A tyrosine on a β-strand, next to a loop aspartate, marks this site on the THUMP domain of a probable tRNA sulfurtransferase from Sulfurisphaera tokodaii. The binder is a nanobody. Nothing here has been measured: structures and outcomes alike are computed predictions.

Target sequence: KGDFSKLSKVFGIASFSPADVISFSKLQDIVDFVKNKYAEKVKGKKFAIRVRRVGKHNFTSLDAAKVIGSSLYPYSSGVDLENPEIEIHVDIRQDYAYVYDKV

Starting nanobody: EVQLVESGGGLVKPGGSLRLSCAASGRPISTYVMAWFRQAPGKEREFVSAILKSGTTLYADSVKGRFTISRDNAKNSLYLQMNSLRAEDTAVYYCAAFEGPRSITSAGSVDYWGQGTLVTVSS

Computed backbone of the complex, before any changes:
């Protein structure tokens, strides 16, 4: 189910954004949304992309993480998978996705 | 472009039910992600429910299990069945349509709005 209020509760009192829910037909739709939302936010920062995927797609979670990460990398100070300054989560379902971050 | 007109609002007691309708004209609603938003007095518009082109339905946590979104492509209409109504559901309800891949939970991403229909839940 696409219940977006539960994502903030799962993360407790840490600094999490509310999730955006987007509809998509192709991976590039997700990439464009995430780039538009986060390009300014990653400036001067190390970041990481965390992808979770459920459904049938012509791409893997790894493919998505690589393409999304590549779109943001030029704006950032680089990727740090262990200690990112901003952690961007993309939870992909069949035709919609949750996008949120942890600072 | 599409025009959206809501109807079915009114005064209802807590625990009651209402069915909202949104009649669309100009373009087929099958070409949009369709949604309901609501705005309580003094608050920002908030997401209630959406139906994707595929027929996938999404609900805000506060209405899940009580509200049901549906559409009838032949009548070019969107519906919201609201059961077990509470005082907190009092708001102007808006029909909404999205053209592209956008945040469907953000009022700022809506491309077309209806005029709204008032729902008042009061004893």
């Amino acid at each position: 189910k696409g219940d977006f209020s539960k994502l903030s509760k799962v993360f407790g009192i840490a600094s999490f954004s509310p999730a955006d829910v987007i509809s998509f037909s192709k991976l590039q739709d997700i990439v464009d949304f995430v780039k538009n939302k986060y390009a300014e936010k990653v400036k001067g920062k190390k970041f990481a992309i965390r992808v979770r995927r459920v459904g049938k797609h012509n791409f893997t979670s790894l493919d998505a993480a690589k393409v999304i990460g590549s779109s943001l990398y030029p704006y950032s100070s680089g990727v740090d998978l262990e200690n990112p300054e901003i952690e961007i989560h993309v939870d992909i379902r069949q035709d919609y996705a949750y996008v949120y971050d942890k600072v | 472009e599409v025009q959206l007109v809501e109807s079915g609002g009114g005064l209802v007691k807590p625990g009651g039910s209402l069915r909202l309708s949104c009649a669309a004209s100009g373009r087929p609603i099958s070409t949009y992600v369709m949604a309901w938003f609501r705005q309580a007095p003094g608050k920002e518009r908030e997401f209630v429910s959406a139906i994707l082109k595929s027929g996938t339905t999404l609900y805000a946590d506060s209405v899940k299990g009580r509200f049901t979104i549906s559409r009838d492509n032949a009548k070019n209409s969107l519906y919201l069945q609201m059961n077990s109504l509470r005082a907190e559901d009092t708001a102007v309800y808006y029909c909404a349509a999205f053209e592209g891949p956008r945040s469907i939970t953000s009022a700022g991403s809506v491309d077309y709005w209806g005029q709204g229909t008032l729902v008042t839940v009061s004893s």

Numbering is sequential along each chain, not by an antibody scheme. The binder's CDR2 faces that tyrosine, Tyr96, and its neighbour Asp95, while CDR3 lies along the target strand from Asp20 to Ser23. Each mutant is built on and compared with the parent, the best design so far.

P101Y/R102M/I104F/T105L alters CDR3, where Pro101 rests on target Asp29, Arg102 grazes the strand, and Ile104 and Thr105 touch target Val21. This mutant is predicted to bind far less tightly than the parent. No reliable complex emerges, and no single replacement can be blamed.

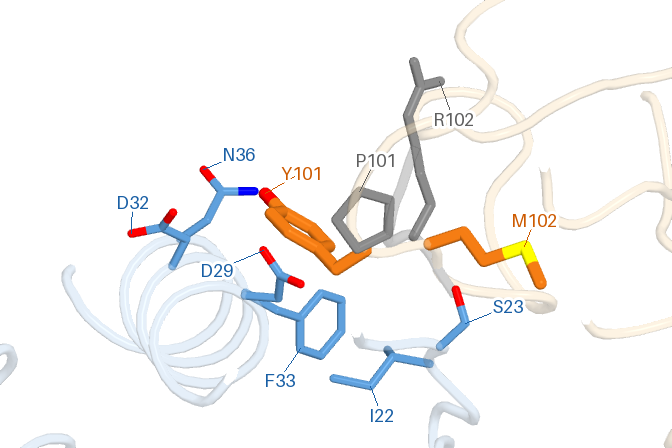
P101Y/R102M near target Ser23, Asp29 and Phe33, with old side chains gray, new ones orange and target residues blue. Here and below, any dashes link polar atoms that lie close in one sampled model; the text counts only contacts that most of the models share.

L52K/T56H/L58M/I104M changes the CDR2 residues lying against target Tyr96, along with Ile104, whose backbone pairs with target Val21. The predicted consequence is greatly weakened binding. The binder cannot be placed with confidence, so contacts offer no explanation.

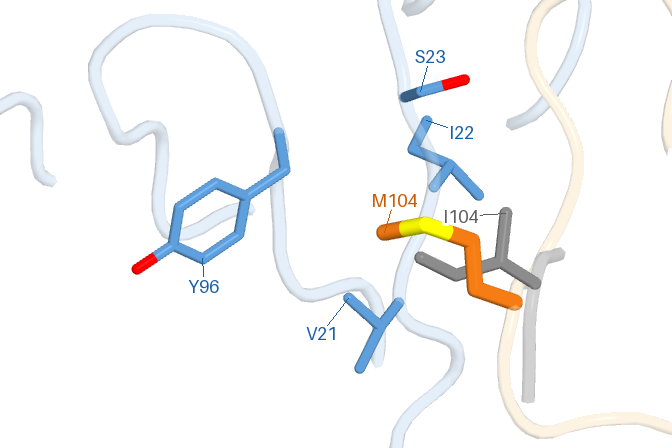
I104M with target Val21, Ile22, Ser23 and Tyr96.

In V33Y/L58T/S103N/I104W, the outgoing Val33 of CDR1 skims target Ser23, Leu58 meets target Tyr96, Ser103 hydrogen-bonds to target Asp20, and Ile104 pairs with target Val21. The computed verdict is a large loss. There is no dependable pose, and the individual effects cannot be separated.

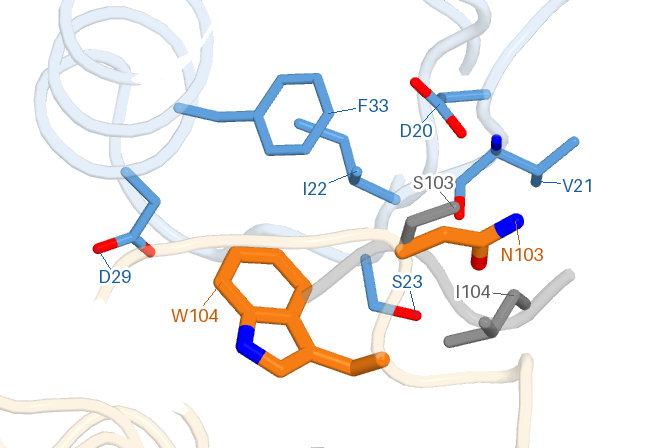
S103N/I104W beside target Asp20 to Ser23, Asp29 and Phe33.

T105R puts a long, cationic side chain where threonine leans on target Val21. Following this replacement, the target is expected to be bound about as well as by the parent, which is retained. In a shifted pose, the arginine keeps that contact and hydrogen-bonds to the backbone of target Ala19. The cost of ordering a flexible side chain may cancel the benefit.

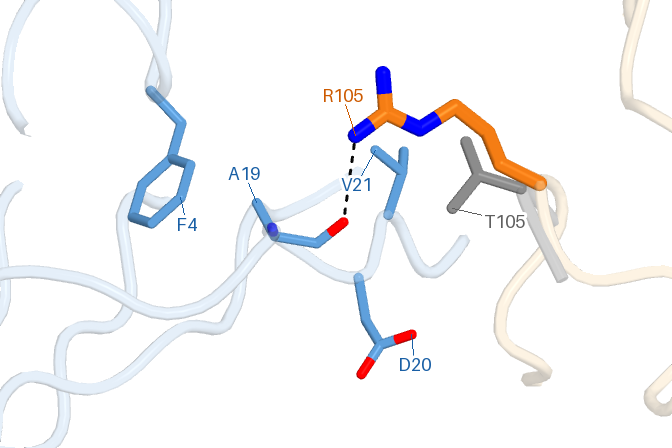
T105R with target Phe4, Ala19, Asp20 and Val21.

P101N replaces the proline resting on Asp29, in a target helix. For this mutant, the modelled interface binds better, and it becomes the parent. The asparagine keeps the packing and adds a hydrogen bond to the Asp29 backbone, while a shift brings binder Leu52 against target Ser23. Its amide, a donor that proline lacks, plausibly contributes.

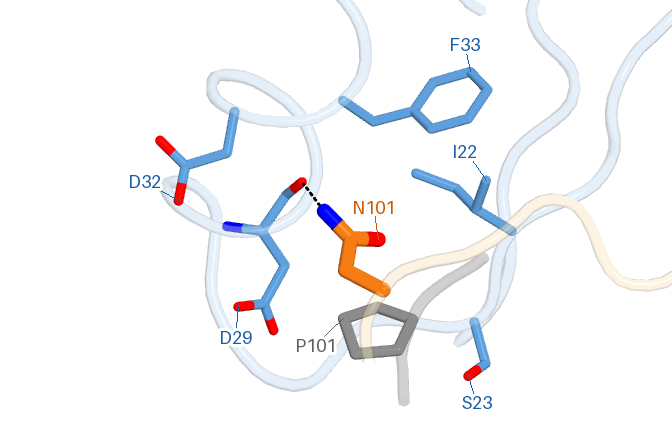
P101N near target Ser23, Asp29, Asp32 and Phe33.

L52H exchanges the CDR2 leucine that now touches target Ser23, Asp95 and Tyr96. Introduced into the binder, it lowers the predicted affinity. The pose moves: the histidine gains a backbone hydrogen bond with Tyr96 but leaves Ser23, and binder Asn101 trades its bond to target Asp29 for one to Ser23. Further contacts made by binder Thr56 and Leu58 apparently do not compensate.

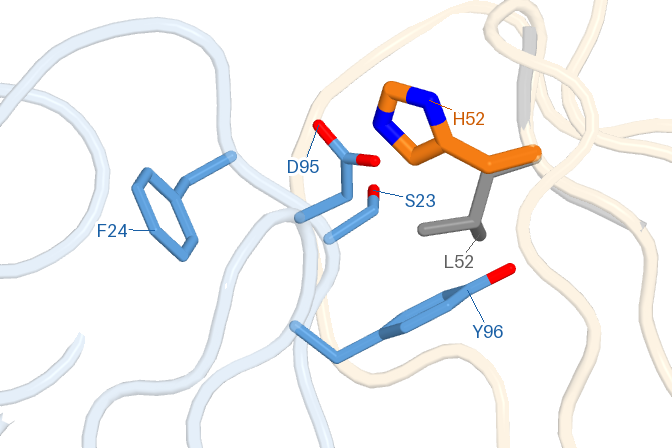
L52H with target Ser23, Phe24, Asp95 and Tyr96, the old binder laid onto the new pose.

T105R returns, now alongside Asn101, again replacing the threonine on target Val21. The mutant is predicted to bind about as tightly as the parent and is not carried forward. Arginine again touches Val21 and reaches the backbone of target Ala19, suggesting that this bond brings little net benefit in either background.

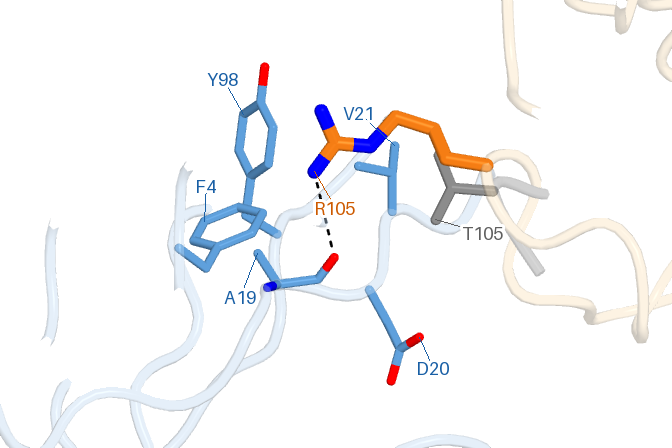
T105R near target Ala19, Asp20, Val21 and Tyr98.

I104F places an aromatic ring where isoleucine contacts only target Val21, through packing and a backbone hydrogen bond. The consequence is stronger predicted binding, and this mutant becomes the parent. Phe104 preserves both interactions and, as the pose adjusts, also reaches target Ile22, Ser23 and Tyr96. Its broad ring probably helps by bridging the strand and the tyrosine.

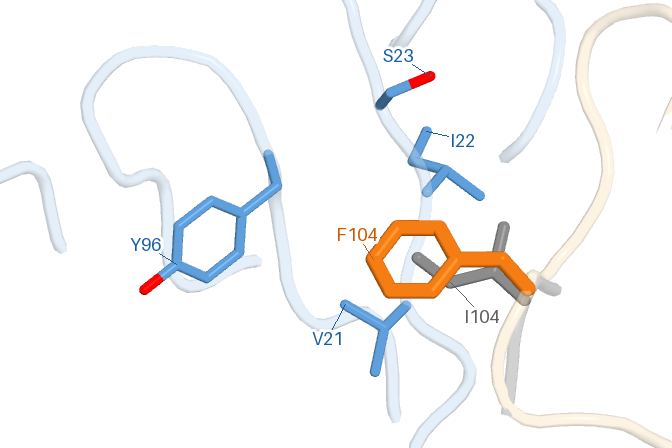
I104F with target Val21, Ile22, Ser23 and Tyr96, the old binder laid onto the new pose.

L58W/S103L/F104E/T105M replaces that ring, together with the binder's leucine on target Tyr96, serine on target Asp20 and threonine on target Val21. The verdict is a heavy predicted loss, with no credible pose. A carboxylate should be costly to bury where the ring sits, although this mutant does not isolate that effect.

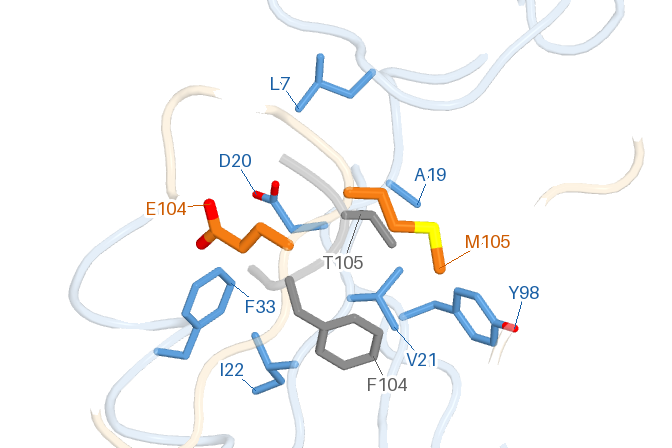
F104E/T105M near target Asp20, Val21, Ile22 and Tyr98, the mutant laid onto the earlier design's pose.

S106W enlarges a CDR3 serine that has no consistent contact with the target. After this replacement, the target is expected to be bound worse than by the parent. The tryptophan only brushes target Asp20 and the pose shifts, so its bulk may disturb the loop while burying little surface.

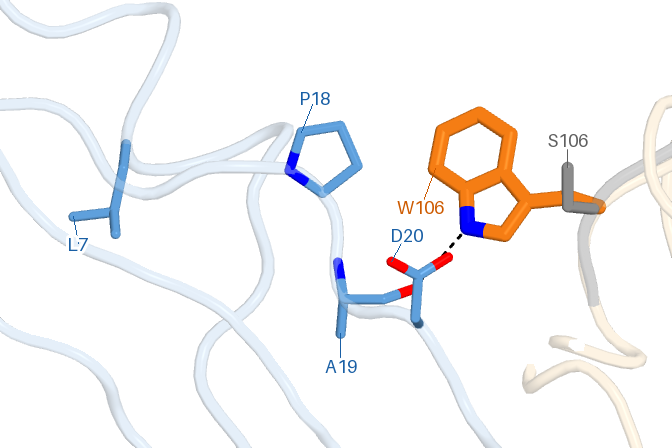
S106W beside target Leu7, Pro18, Ala19 and Asp20.

S103N lengthens the serine that sits against target Asp20 and hydrogen-bonds to it and to the backbone of target Val21. The modelled interface of this mutant binds far worse. Asparagine keeps these contacts, though the pose moves and binder Leu52 leaves target Ser23. The contacts do not explain so large a loss.

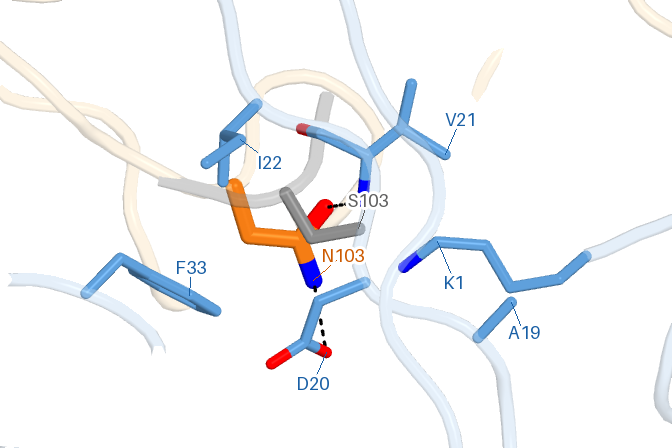
S103N with target Asp20, Val21, Ile22 and Phe33.

T56D replaces a CDR2 threonine that, in this parent, hydrogen-bonds to target Asp95 and lies against target Tyr96. Introduced alone, it severely compromises the predicted affinity. Both interactions disappear, and the new carboxylate sits close to that of Asp95. Repulsion without compensating contacts is a likely cause.

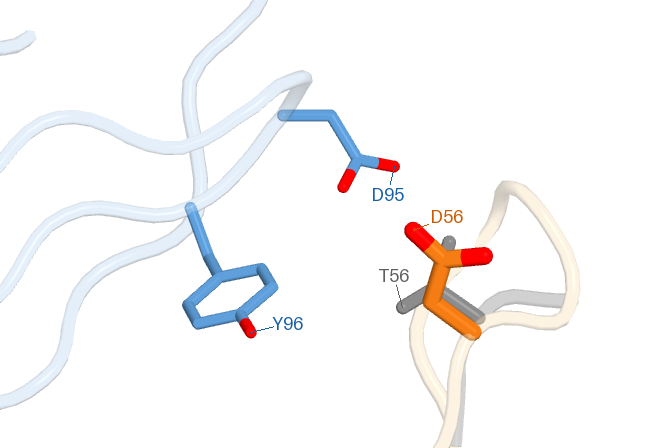
T56D beside target Asp95 and Tyr96.

L58W puts an indole in place of the leucine on target Tyr96. This mutant is predicted to bind much less tightly than the parent. Tryptophan spreads over target Val21, Tyr96 and Tyr98, but in the altered pose binder Phe104 loses Tyr96. The two binder rings may compete for room around the tyrosine.

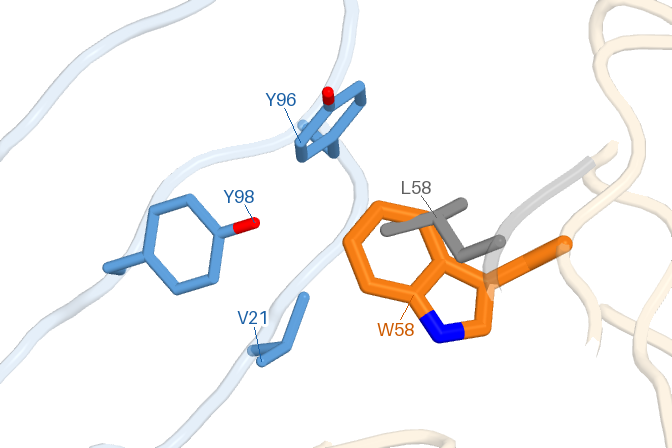
L58W with target Val21, Tyr96 and Tyr98.

F104L substitutes an aliphatic side chain for the ring spanning target Val21 to Ser23 and Tyr96. The computed consequence is weakened binding. Leucine keeps only the packing and backbone pairing with Val21, and binder Ser103 loses its bond to that residue as the pose shifts. Like isoleucine, leucine seems to lack the ring's reach.

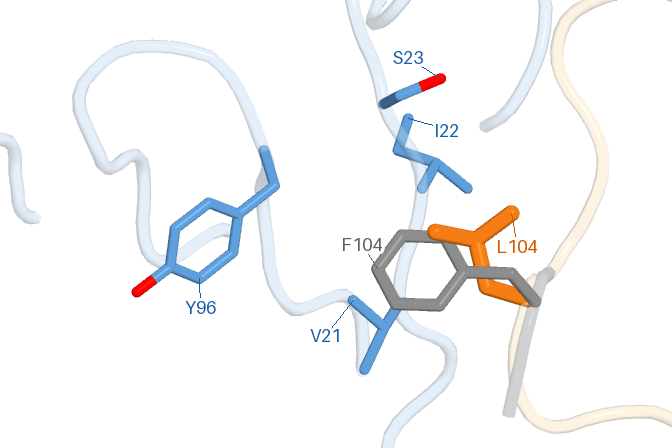
F104L near target Val21, Ile22, Ser23 and Tyr96.

T105V swaps a hydroxyl for a methyl on the threonine touching target Val21. The predicted verdict is a large loss, and no trustworthy complex forms. Because valine has nearly the same shape, while the very different arginine is tolerated, polarity may matter more here than size.

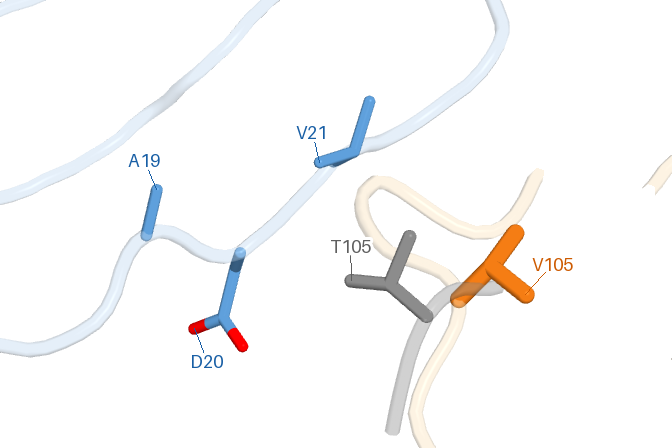
T105V with target Ala19, Asp20 and Val21, the mutant laid onto the earlier design's pose.

S103M puts a thioether side chain in place of the serine bonded to target Asp20 and Val21. Following this change, the target is expected to be bound far worse than by the parent. No pose is convincing, but methionine cannot donate a side-chain hydrogen bond to Asp20 and may also crowd the strand.

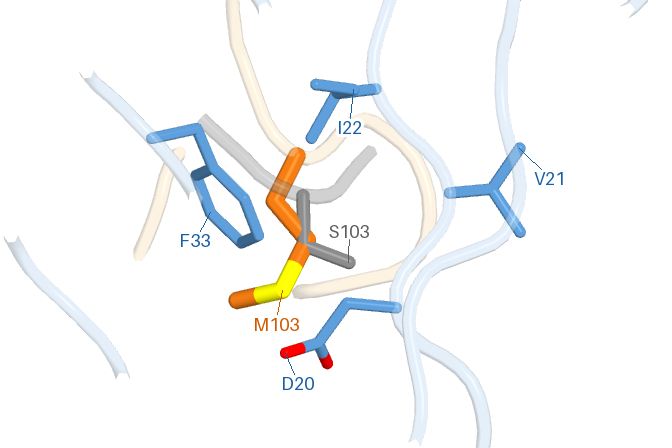
S103M beside target Asp20, Val21, Ile22 and Phe33.

T56D/N101P/R102S/S103N alters both loops. In the parent, Thr56 contacts target Asp95 and Tyr96, Asn101 bonds to target Asp29, Arg102 grazes target Val21 and Ile22, and Ser103 bonds to target Asp20 and Val21. Introduced together, these replacements improve the predicted affinity, and all are kept.

In the shifted pose, Ser102 hydrogen-bonds with target Ser23, including backbone to backbone, Pro101 rests on target Asp29, and Asn103 bonds to target Asp20. Asp56 lies near the like charge of target Asp95 but keeps contact with Tyr96. Binder Ser54 adds a backbone bond with Asp95 and binder Leu58 reaches target Tyr98, while binder Leu52 leaves Ser23. The extended strand pairing may accommodate T56D and S103N, each very damaging alone in the predictions, but no mutant isolates R102S.

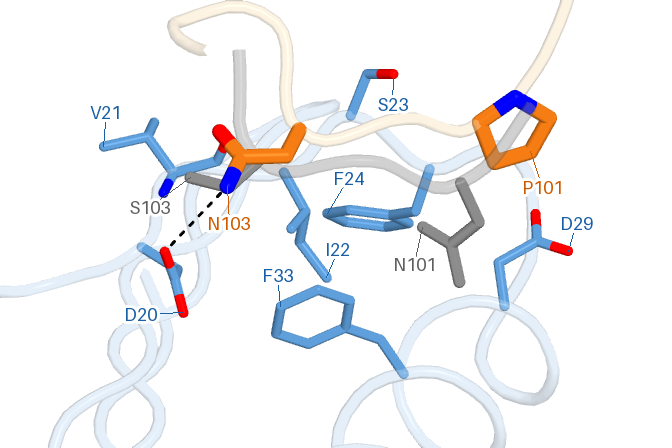
N101P/S103N with target Asp20 to Phe24, Asp29 and Phe33.

This mutant is the best design overall. It differs from the start by T56D/R102S/S103N/I104F, with position 101 back at proline. It is predicted to bind far better than the start, although its interface is modelled with only moderate confidence.

Final nanobody: EVQLVESGGGLVKPGGSLRLSCAASGRPISTYVMAWFRQAPGKEREFVSAILKSGDTLYADSVKGRFTISRDNAKNSLYLQMNSLRAEDTAVYYCAAFEGPSNFTSAGSVDYWGQGTLVTVSS

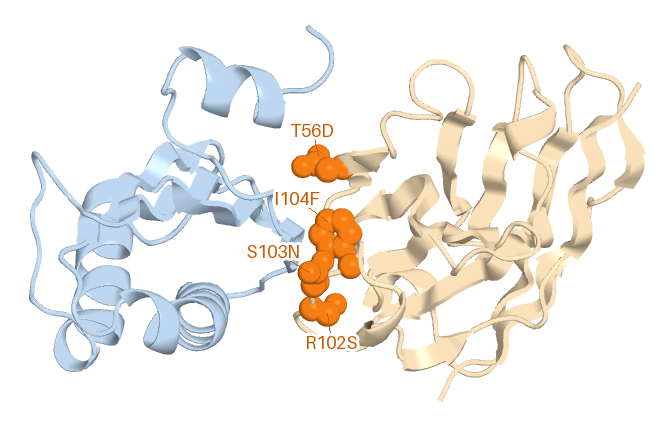
The whole final complex, with the target pale blue, the binder pale orange and side chains that differ from the start as orange spheres.

Against this target, the predictions favor a CDR3 whose backbone pairs with target Val21 and Ser23, with phenylalanine at binder position 104 linking that strand to target Tyr96. Around the ring they favor polar binder residues: threonine or arginine at 105, and a small donor to target Asp20 at 103. That donor is serine alongside Asn101 and Arg102, and asparagine only in company with Asp56, Pro101 and Ser102. In CDR2, they favor leucines at 52 and 58 against target Tyr96, with Ser54 bonded to target Asp95.

They disfavor histidine at binder position 52, tryptophan at 58 or 106, smaller aliphatic residues at 104, nonpolar residues at 103 or 105, and T56D or S103N made alone. An added contact does not by itself improve predicted binding, and the value of a replacement can depend on those that accompany it.